The target is the TRAM domain of tRNA-2-methylthio-N(6)-dimethylallyladenosine synthase from Cupriavidus taiwanensis.

Target sequence: QGMVGTVQRILVEGPARKDPTELHGRTENNRVVNFALPGVPQAGRDRLVGQLVDVSITQAFPHSLRGEIVV

Starting nanobody (VHH), numbered sequentially along the chain: EVQLVESGGGLVQPGGSLRLSCAASGFTFSSYGMSWVRQAPGKGLEWIGRIETDGSTEYNPSLQSLVTISRDNSKNTLYLQMNSLRAEDTATYYCARDGKAPHTLAYWGQGTTVTVSS

A model of the two together, with the target as the first chain:
Amino acid sequence: QGMVGTVQRILVEGPARKDPTELHGRTENNRVVNFALPGVPQAGRDRLVGQLVDVSITQAFPHSLRGEIVV
Amino acid sequence: EVQLVESGGGLVQPGGSLRLSCAASGFTFSSYGMSWVRQAPGKGLEWIGRIETDGSTEYNPSLQSLVTISRDNSKNTLYLQMNSLRAEDTATYYCARDGKAPHTLAYWGQGTTVTVSS
């Protein structure tokens, strides 16, 4: 809950487990963050794997966070 | 459903110009700010700029001299004019609808690829 509204820098790891059209990554403290790029095809999503991105956190769950990519 | 479809990409020679289009549907286009973002091969996302509902623009300072963003609300279309293109401008170019928070993007197109090469 305290992370909602913050921007977190994450290392993108791959497709989200429950929705392969989304991506997930992890913060420095190993928190899972899910985000979507609706419209972007798999090849564009795949190009983000291994990159650092900033994500504005919109929701927090017991085992993960969700957010929107910051540019 | 929100859809954004980019077009106009292709092969262009260094020093050339290109205009990309983004056709929008599934929402009231005139009510939203819009952005262009690109991704060069092997690189992260680079924000190009945005255009607000009133037509005002903001650009990434490193690209400001090369690009002009415009919109035609009567055609539900966003444009990116690029001039003096260089090899480093080779990328997939995406249009996106701005999100609620500053500098966030909520909906994206599939992208159109621009290759700048001899």
């Amino acid at each position: 809950q305290g992370m909602v509204g913050t921007v977190q820098r994450i290392l993108v790891e791959g497709p989200a487990r429950k929705d392969p059209t989304e991506l997930h990554g992890r913060t420095e403290n190993n928190r899972v963050v899910n985000f979507a790029l609706p419209g972007v095809p798999q090849a564009g999503r795949d190009r983000l794997v291994g990159q650092l991105v900033d994500v504005s956190i919109t929701q927090a769950f017991p085992h993960s966070l969700r957010g929107e990519i910051v540019v | 459903e929100v859809q954004l479809v980019e077009s106009g990409g292709g092969l262009v020679q260094p020093g050339g110009s290109l205009r990309l289009s983004c056709a929008a549907s599934g929402f009231t286009f005139s009510s939203y700010g819009m952005s262009w973002v690109r991704q060069a091969p092997g690189k992260g996302l680079e924000w190009i700029g945005r255009i607000e509902t009133d037509g005002s623009t903001e650009y990434n300072p490193s690209l400001q001299s090369l690009v002009t963003i415009s919109r035609d609300n009567s055609k539900n279309t966003l444009y990116l004019q690029m001039n003096s293109l260089r090899a480093e401008d080779t990328a997939t170019y995406y249009c996106a609808r701005d999100g609620k928070a500053p500098h966030t993007l909520a909906y994206w197109g599939q992208g159109t690829t621009v290759t700048v090469s001899s």

All structures and binding effects described here are computed predictions, and none is an experimental finding.

In round 1, the binder variant p.His103Arg is predicted to outperform the starting design. His103, in the CDR3 loop, makes a backbone-to-backbone hydrogen bond with target Val71. Arginine keeps that bond and also packs against the valine. Val71 ends the target chain shown, so a long, positive side chain may suit a terminal carboxylate there, though this is an inference. The variant becomes the reference, the best design so far, on which the next mutation is made.

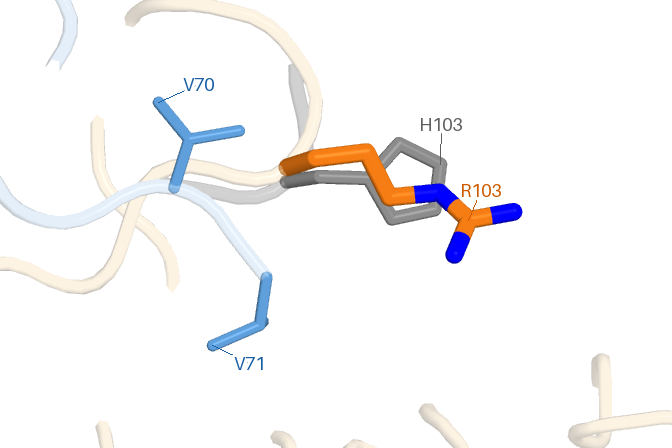
The p.His103Arg site, with the old side chain in gray, the new one in orange, and target Val70 and Val71 in blue. In every panel, a dashed line is a polar contact in that particular model; the description keeps to bonds found in a majority of the models.

Round 2, p.Arg103Ala: predicted binding deteriorates sharply versus the reference. The variant cannot be placed reliably on the target, so its contacts are unknown. Alanine still has the backbone atoms that bond to target Val71, which suggests that the loss comes from removing the arginine side chain.

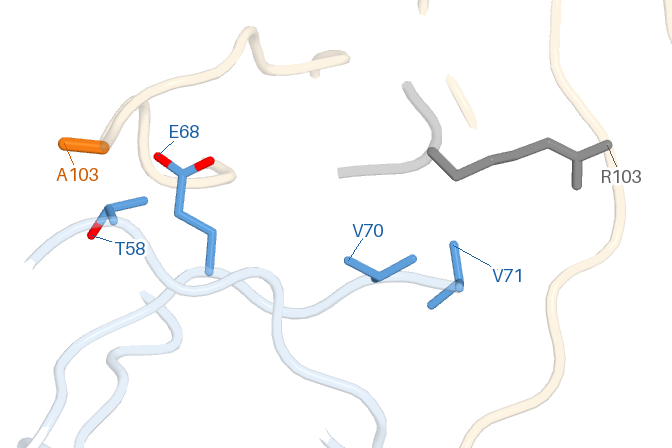
The p.Arg103Ala variant laid onto the earlier pose, with target Thr58, Glu68, Val70 and Val71.

Introduced in round 3, p.Tyr107Ala is a setback for predicted binding. Tyr107 of CDR3 rests against target Pro38, whereas alanine hardly reaches it. Aromatic rings often pack well on proline, and a lone methyl group probably offers too little nonpolar surface in exchange.

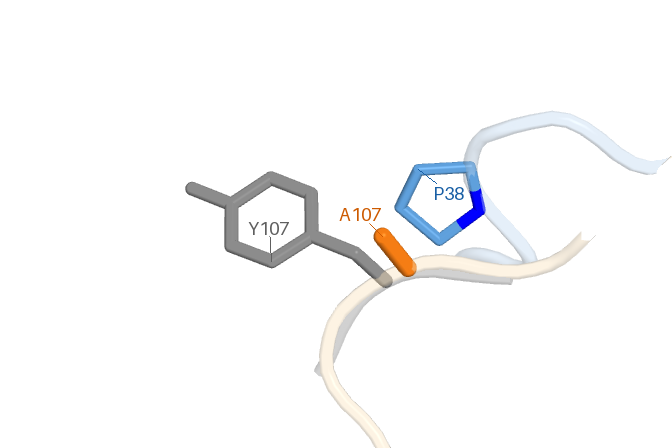
The p.Tyr107Ala site beside target Pro38.

In round 4, the expected effect of p.Leu105Phe is weaker binding. In the reference, Leu105 of CDR3 packs against target Val71 and shares a backbone hydrogen bond with target Ile69. Phenylalanine keeps the packing but loses the bond, while binder Leu45 and Trp108 gain contact with Val71. The bulkier ring may shift how the target's end sits against the binder, and the added contacts do not appear to compensate.

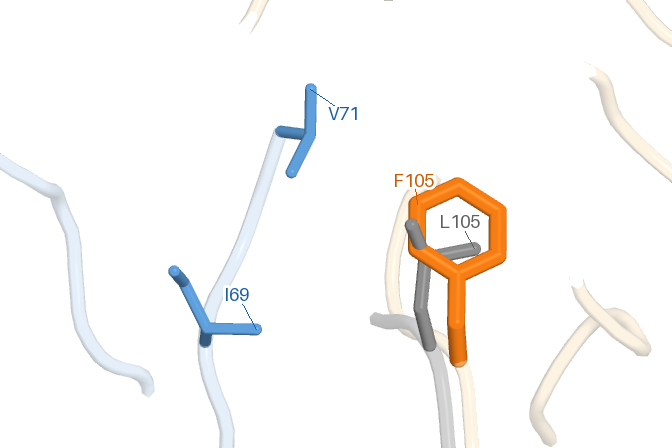
The p.Leu105Phe site with target Ile69 and Val71.

In round 5, the p.Arg103Met variant's modelled binding falls far below that of the reference. Methionine retains both the backbone hydrogen bond and the packing with target Val71, so the contacts do not explain the drop. Because methionine is long and flexible but uncharged, the comparison points to arginine's guanidinium group as the missing feature.

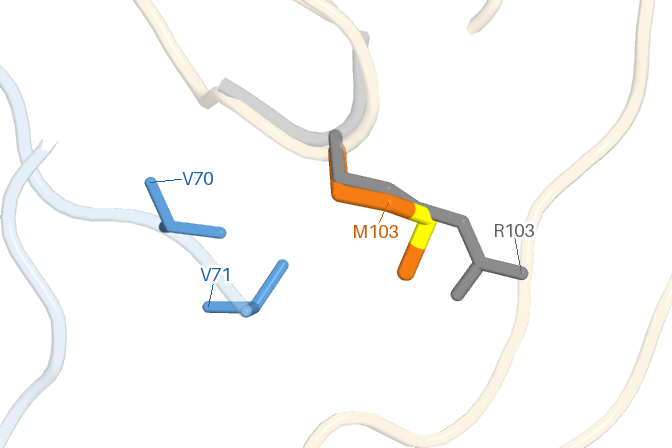
The p.Arg103Met site with target Val70 and Val71.

Round 6, p.Arg103Trp: computed binding deteriorates greatly versus the reference. No dependable pose emerges to compare with arginine's hold on target Val71. Tryptophan offers ample surface, but its rigid, neutral ring seems a poor substitute for a flexible chain with a charged tip.

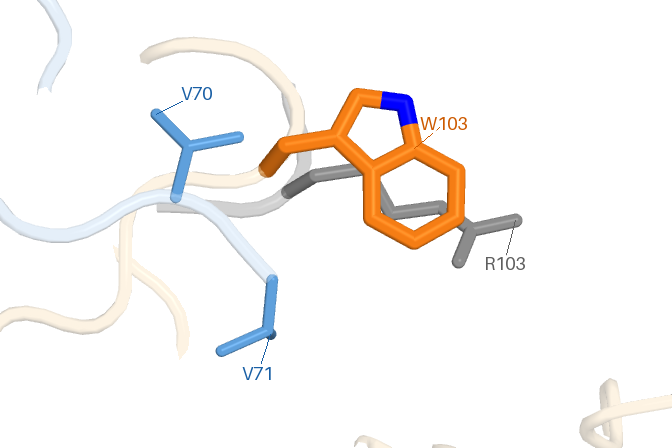
The p.Arg103Trp variant overlaid on the earlier pose, with target Val70 and Val71.

Introduced in round 7, p.Leu105Lys is a major setback for predicted binding. Leucine lies against target Val71 and bonds through its backbone to target Ile69, while the lysine variant has no trustworthy placement. A plausible cause is the cost of taking a charged group out of water and setting it against nonpolar residues.

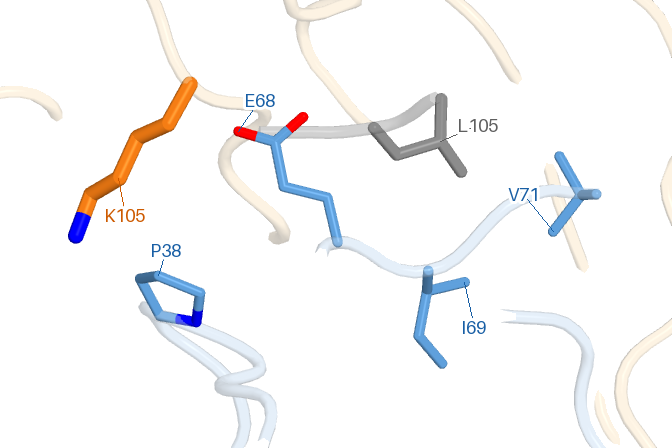
The p.Leu105Lys variant laid onto the earlier pose, with target Pro38, Glu68, Ile69 and Val71.

In round 8, the expected effect of p.Leu105Asp is much weaker binding. Again the complex is too uncertain for contacts to be read. Aspartate is poorly suited to replace leucine against target Val71, and nearby target Glu68 may repel it. Since both charge signs fare badly, the simpler inference is that this position needs a hydrophobic side chain. Leu105 stays.

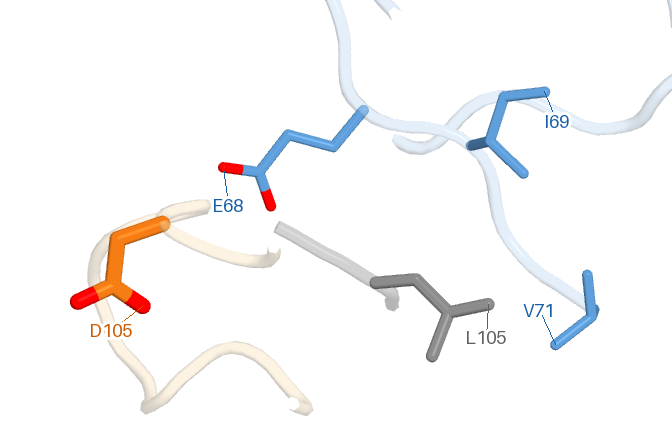
The p.Leu105Asp variant overlaid on the earlier pose, with target Glu68, Ile69 and Val71.

In round 9, the p.Ala106Ser variant outperforms the reference in predicted binding. At this CDR3 position, alanine and serine both only graze target Pro38. Elsewhere, target Ile69 loses its backbone hydrogen bond to binder Leu105 and its packing with binder Trp108, so the contacts do not account for the gain. The hydroxyl might favor a useful loop shape or interact better with water. The result also cautions against blaming round 4 on the lost Ile69 bond alone. The reference now carries p.His103Arg/p.Ala106Ser.

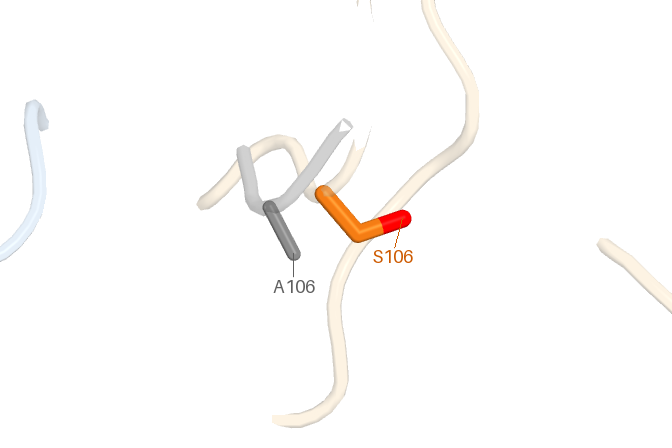
The p.Ala106Ser site, with no target residue close enough to be drawn.

Round 10, p.Ser106Gly: modelled binding holds about steady versus the reference. Glycine has the same marginal contact with target Pro38 as serine. It has no hydroxyl, so a specific hydroxyl interaction becomes an unlikely explanation for round 9. Both residues may accommodate the loop's shape more easily than alanine does. Ser106 is retained.

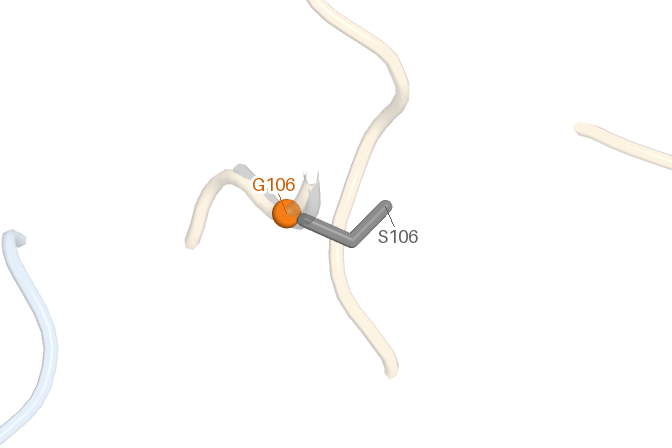
The p.Ser106Gly site, with no target residue near enough to show.

Introduced in round 11, p.Tyr107Leu is an improvement for predicted binding. Tyrosine packs against target Pro38 and leucine only brushes it, so direct contact does not explain the gain. Alanine also gave up this packing and fared worse, although before Ser106 was present. Perhaps a sizeable nonpolar side chain supports the binder's own loop, whether or not it presses on the proline. Leu107 joins Arg103 and Ser106 in the reference.

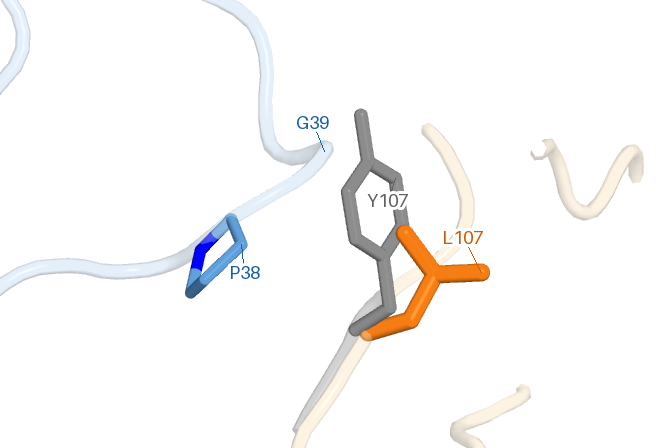
The p.Tyr107Leu site with target Pro38 and Gly39.

In round 12, the expected effect of p.Arg103Tyr is far weaker binding. In the current reference, the Arg103 side chain donates a hydrogen bond to the backbone of target Val71, in addition to the packing and the bond between backbones. The tyrosine variant yields no reliable pose. Its hydroxyl can donate a hydrogen bond, but presumably cannot reproduce arginine's geometry or charge.

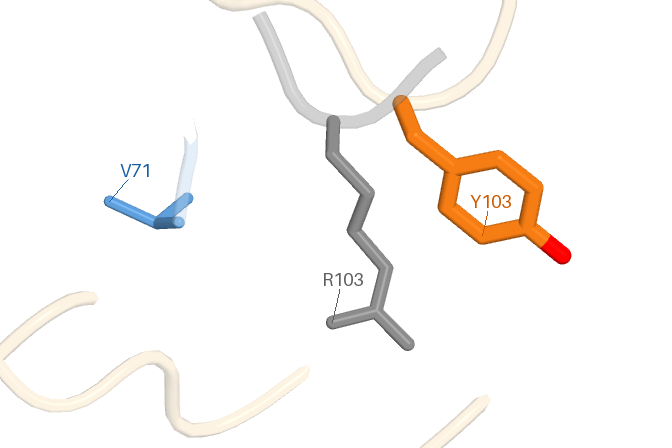
The p.Arg103Tyr variant laid onto the earlier pose, with target Val71.

Round 13 repeats p.Arg103Trp, now alongside Ser106 and Leu107, and the variant is predicted to underperform the reference by a wide margin. As in round 6, arginine's defined contacts with target Val71 give way to an uncertain placement. The changes further along CDR3 apparently make tryptophan no more acceptable.

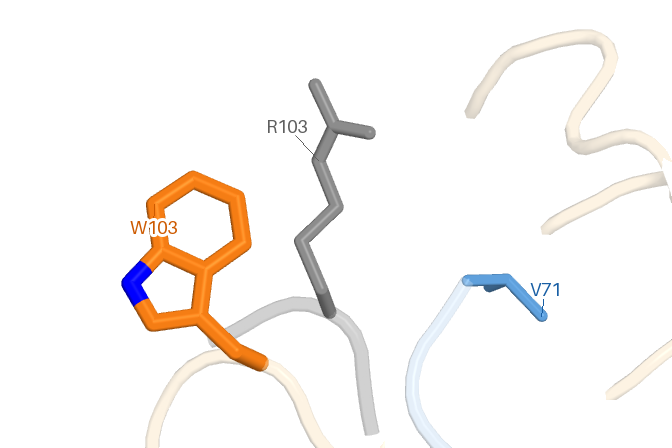
The p.Arg103Trp variant overlaid on the earlier pose, with target Val71.

Round 14, p.Leu107Ile: computed binding stays roughly level with the reference. Isoleucine restores packing against target Pro38, which leucine scarcely meets, yet brings no clear benefit. This fits the idea that aliphatic bulk matters more here than contact with the proline. Leu107 is kept.

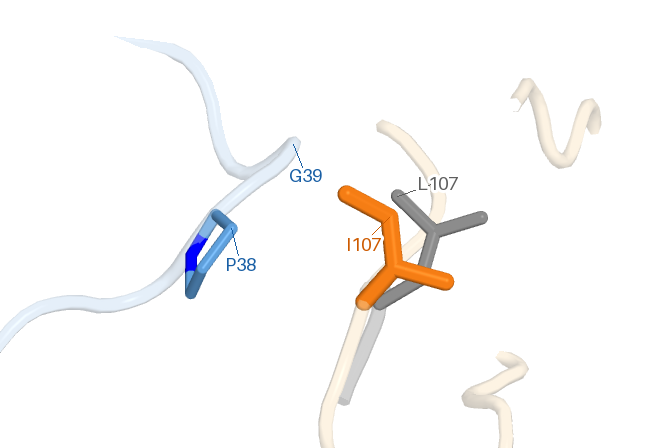
The p.Leu107Ile site with target Pro38 and Gly39.

Introduced in round 15, p.Arg103Phe is a large setback for predicted binding. The backbone hydrogen bond to target Val71 survives, but the side-chain hydrogen bond and the packing both disappear. A phenyl ring has neither a donor nor a charge, and the backbone bond alone seems insufficient.

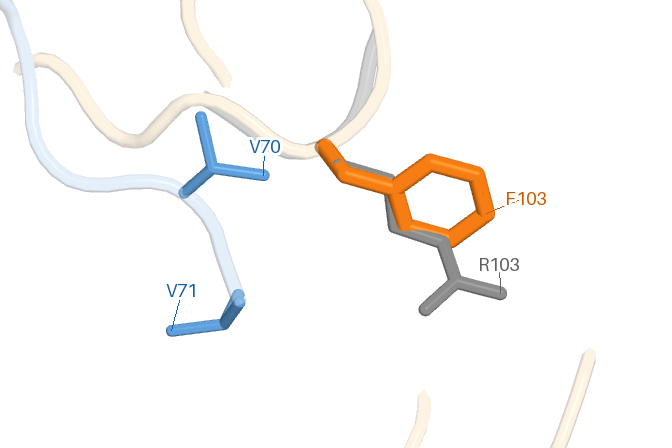
The p.Arg103Phe site with target Val70 and Val71.

In round 16, the expected effect of p.Arg103Leu is much weaker binding. The variant's position on the target is unresolved, so no new contacts can be described. Leucine is shorter than arginine and its side chain cannot hydrogen-bond to target Val71. As with methionine, nonpolar surface appears unable to stand in for the guanidinium group.

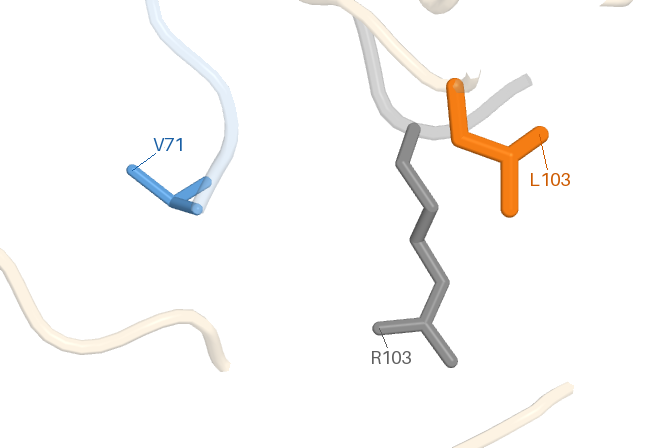
The p.Arg103Leu variant laid onto the earlier pose, with target Val71.

The best design of the series is the round 11 variant, p.His103Arg/p.Ala106Ser/p.Tyr107Leu. Its predicted binding is far better than that of the starting design, and its interface is modelled with confidence.

Final sequence: EVQLVESGGGLVQPGGSLRLSCAASGFTFSSYGMSWVRQAPGKGLEWIGRIETDGSTEYNPSLQSLVTISRDNSKNTLYLQMNSLRAEDTATYYCARDGKAPRTLSLWGQGTTVTVSS

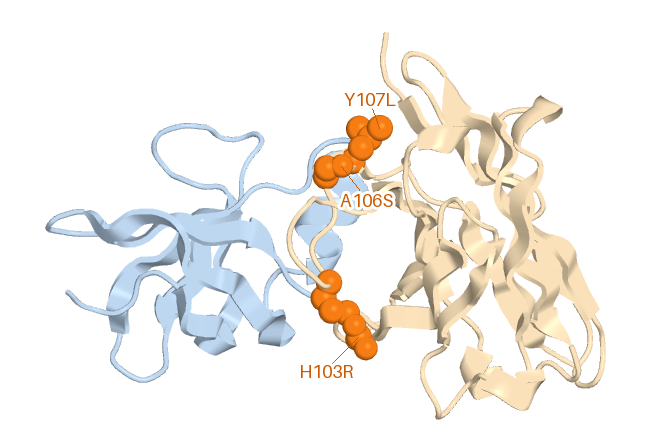
The whole final complex, with the target in pale blue, the binder in pale orange and the side chains that differ from the start as orange spheres.

The predictions favor a binder that holds target Val71 with CDR3 and covers the neighboring nonpolar surface with its framework. Binder Trp47 also meets Val71, and binder Leu45 lies against target Leu48 and Ile69. Binder Trp108 covers target Leu37, Pro38 and Val40 and makes a backbone hydrogen bond with Pro38, while binder Tyr94 and Gln110 contact target Val40 and Pro41, respectively. Further hydrogen bonds link binder Gln39 and Tyr94 to target Arg47, and the backbones of binder Gly42 and Gly44 to target Gln51. These framework positions are not varied, so their individual importance is untested.

Within CDR3, the clearest predicted preference is for arginine at 103, which combines reach, positive charge and hydrogen-bond donors. The small, aliphatic and aromatic replacements tried for it all fare far worse. Position 105 favors leucine, and the predictions argue against a larger ring and more strongly against either charge. Position 106 favors serine over alanine, with glycine about as good as serine. Position 107 favors a medium-sized aliphatic side chain, leucine or isoleucine, over tyrosine, and trimming it to alanine is best avoided.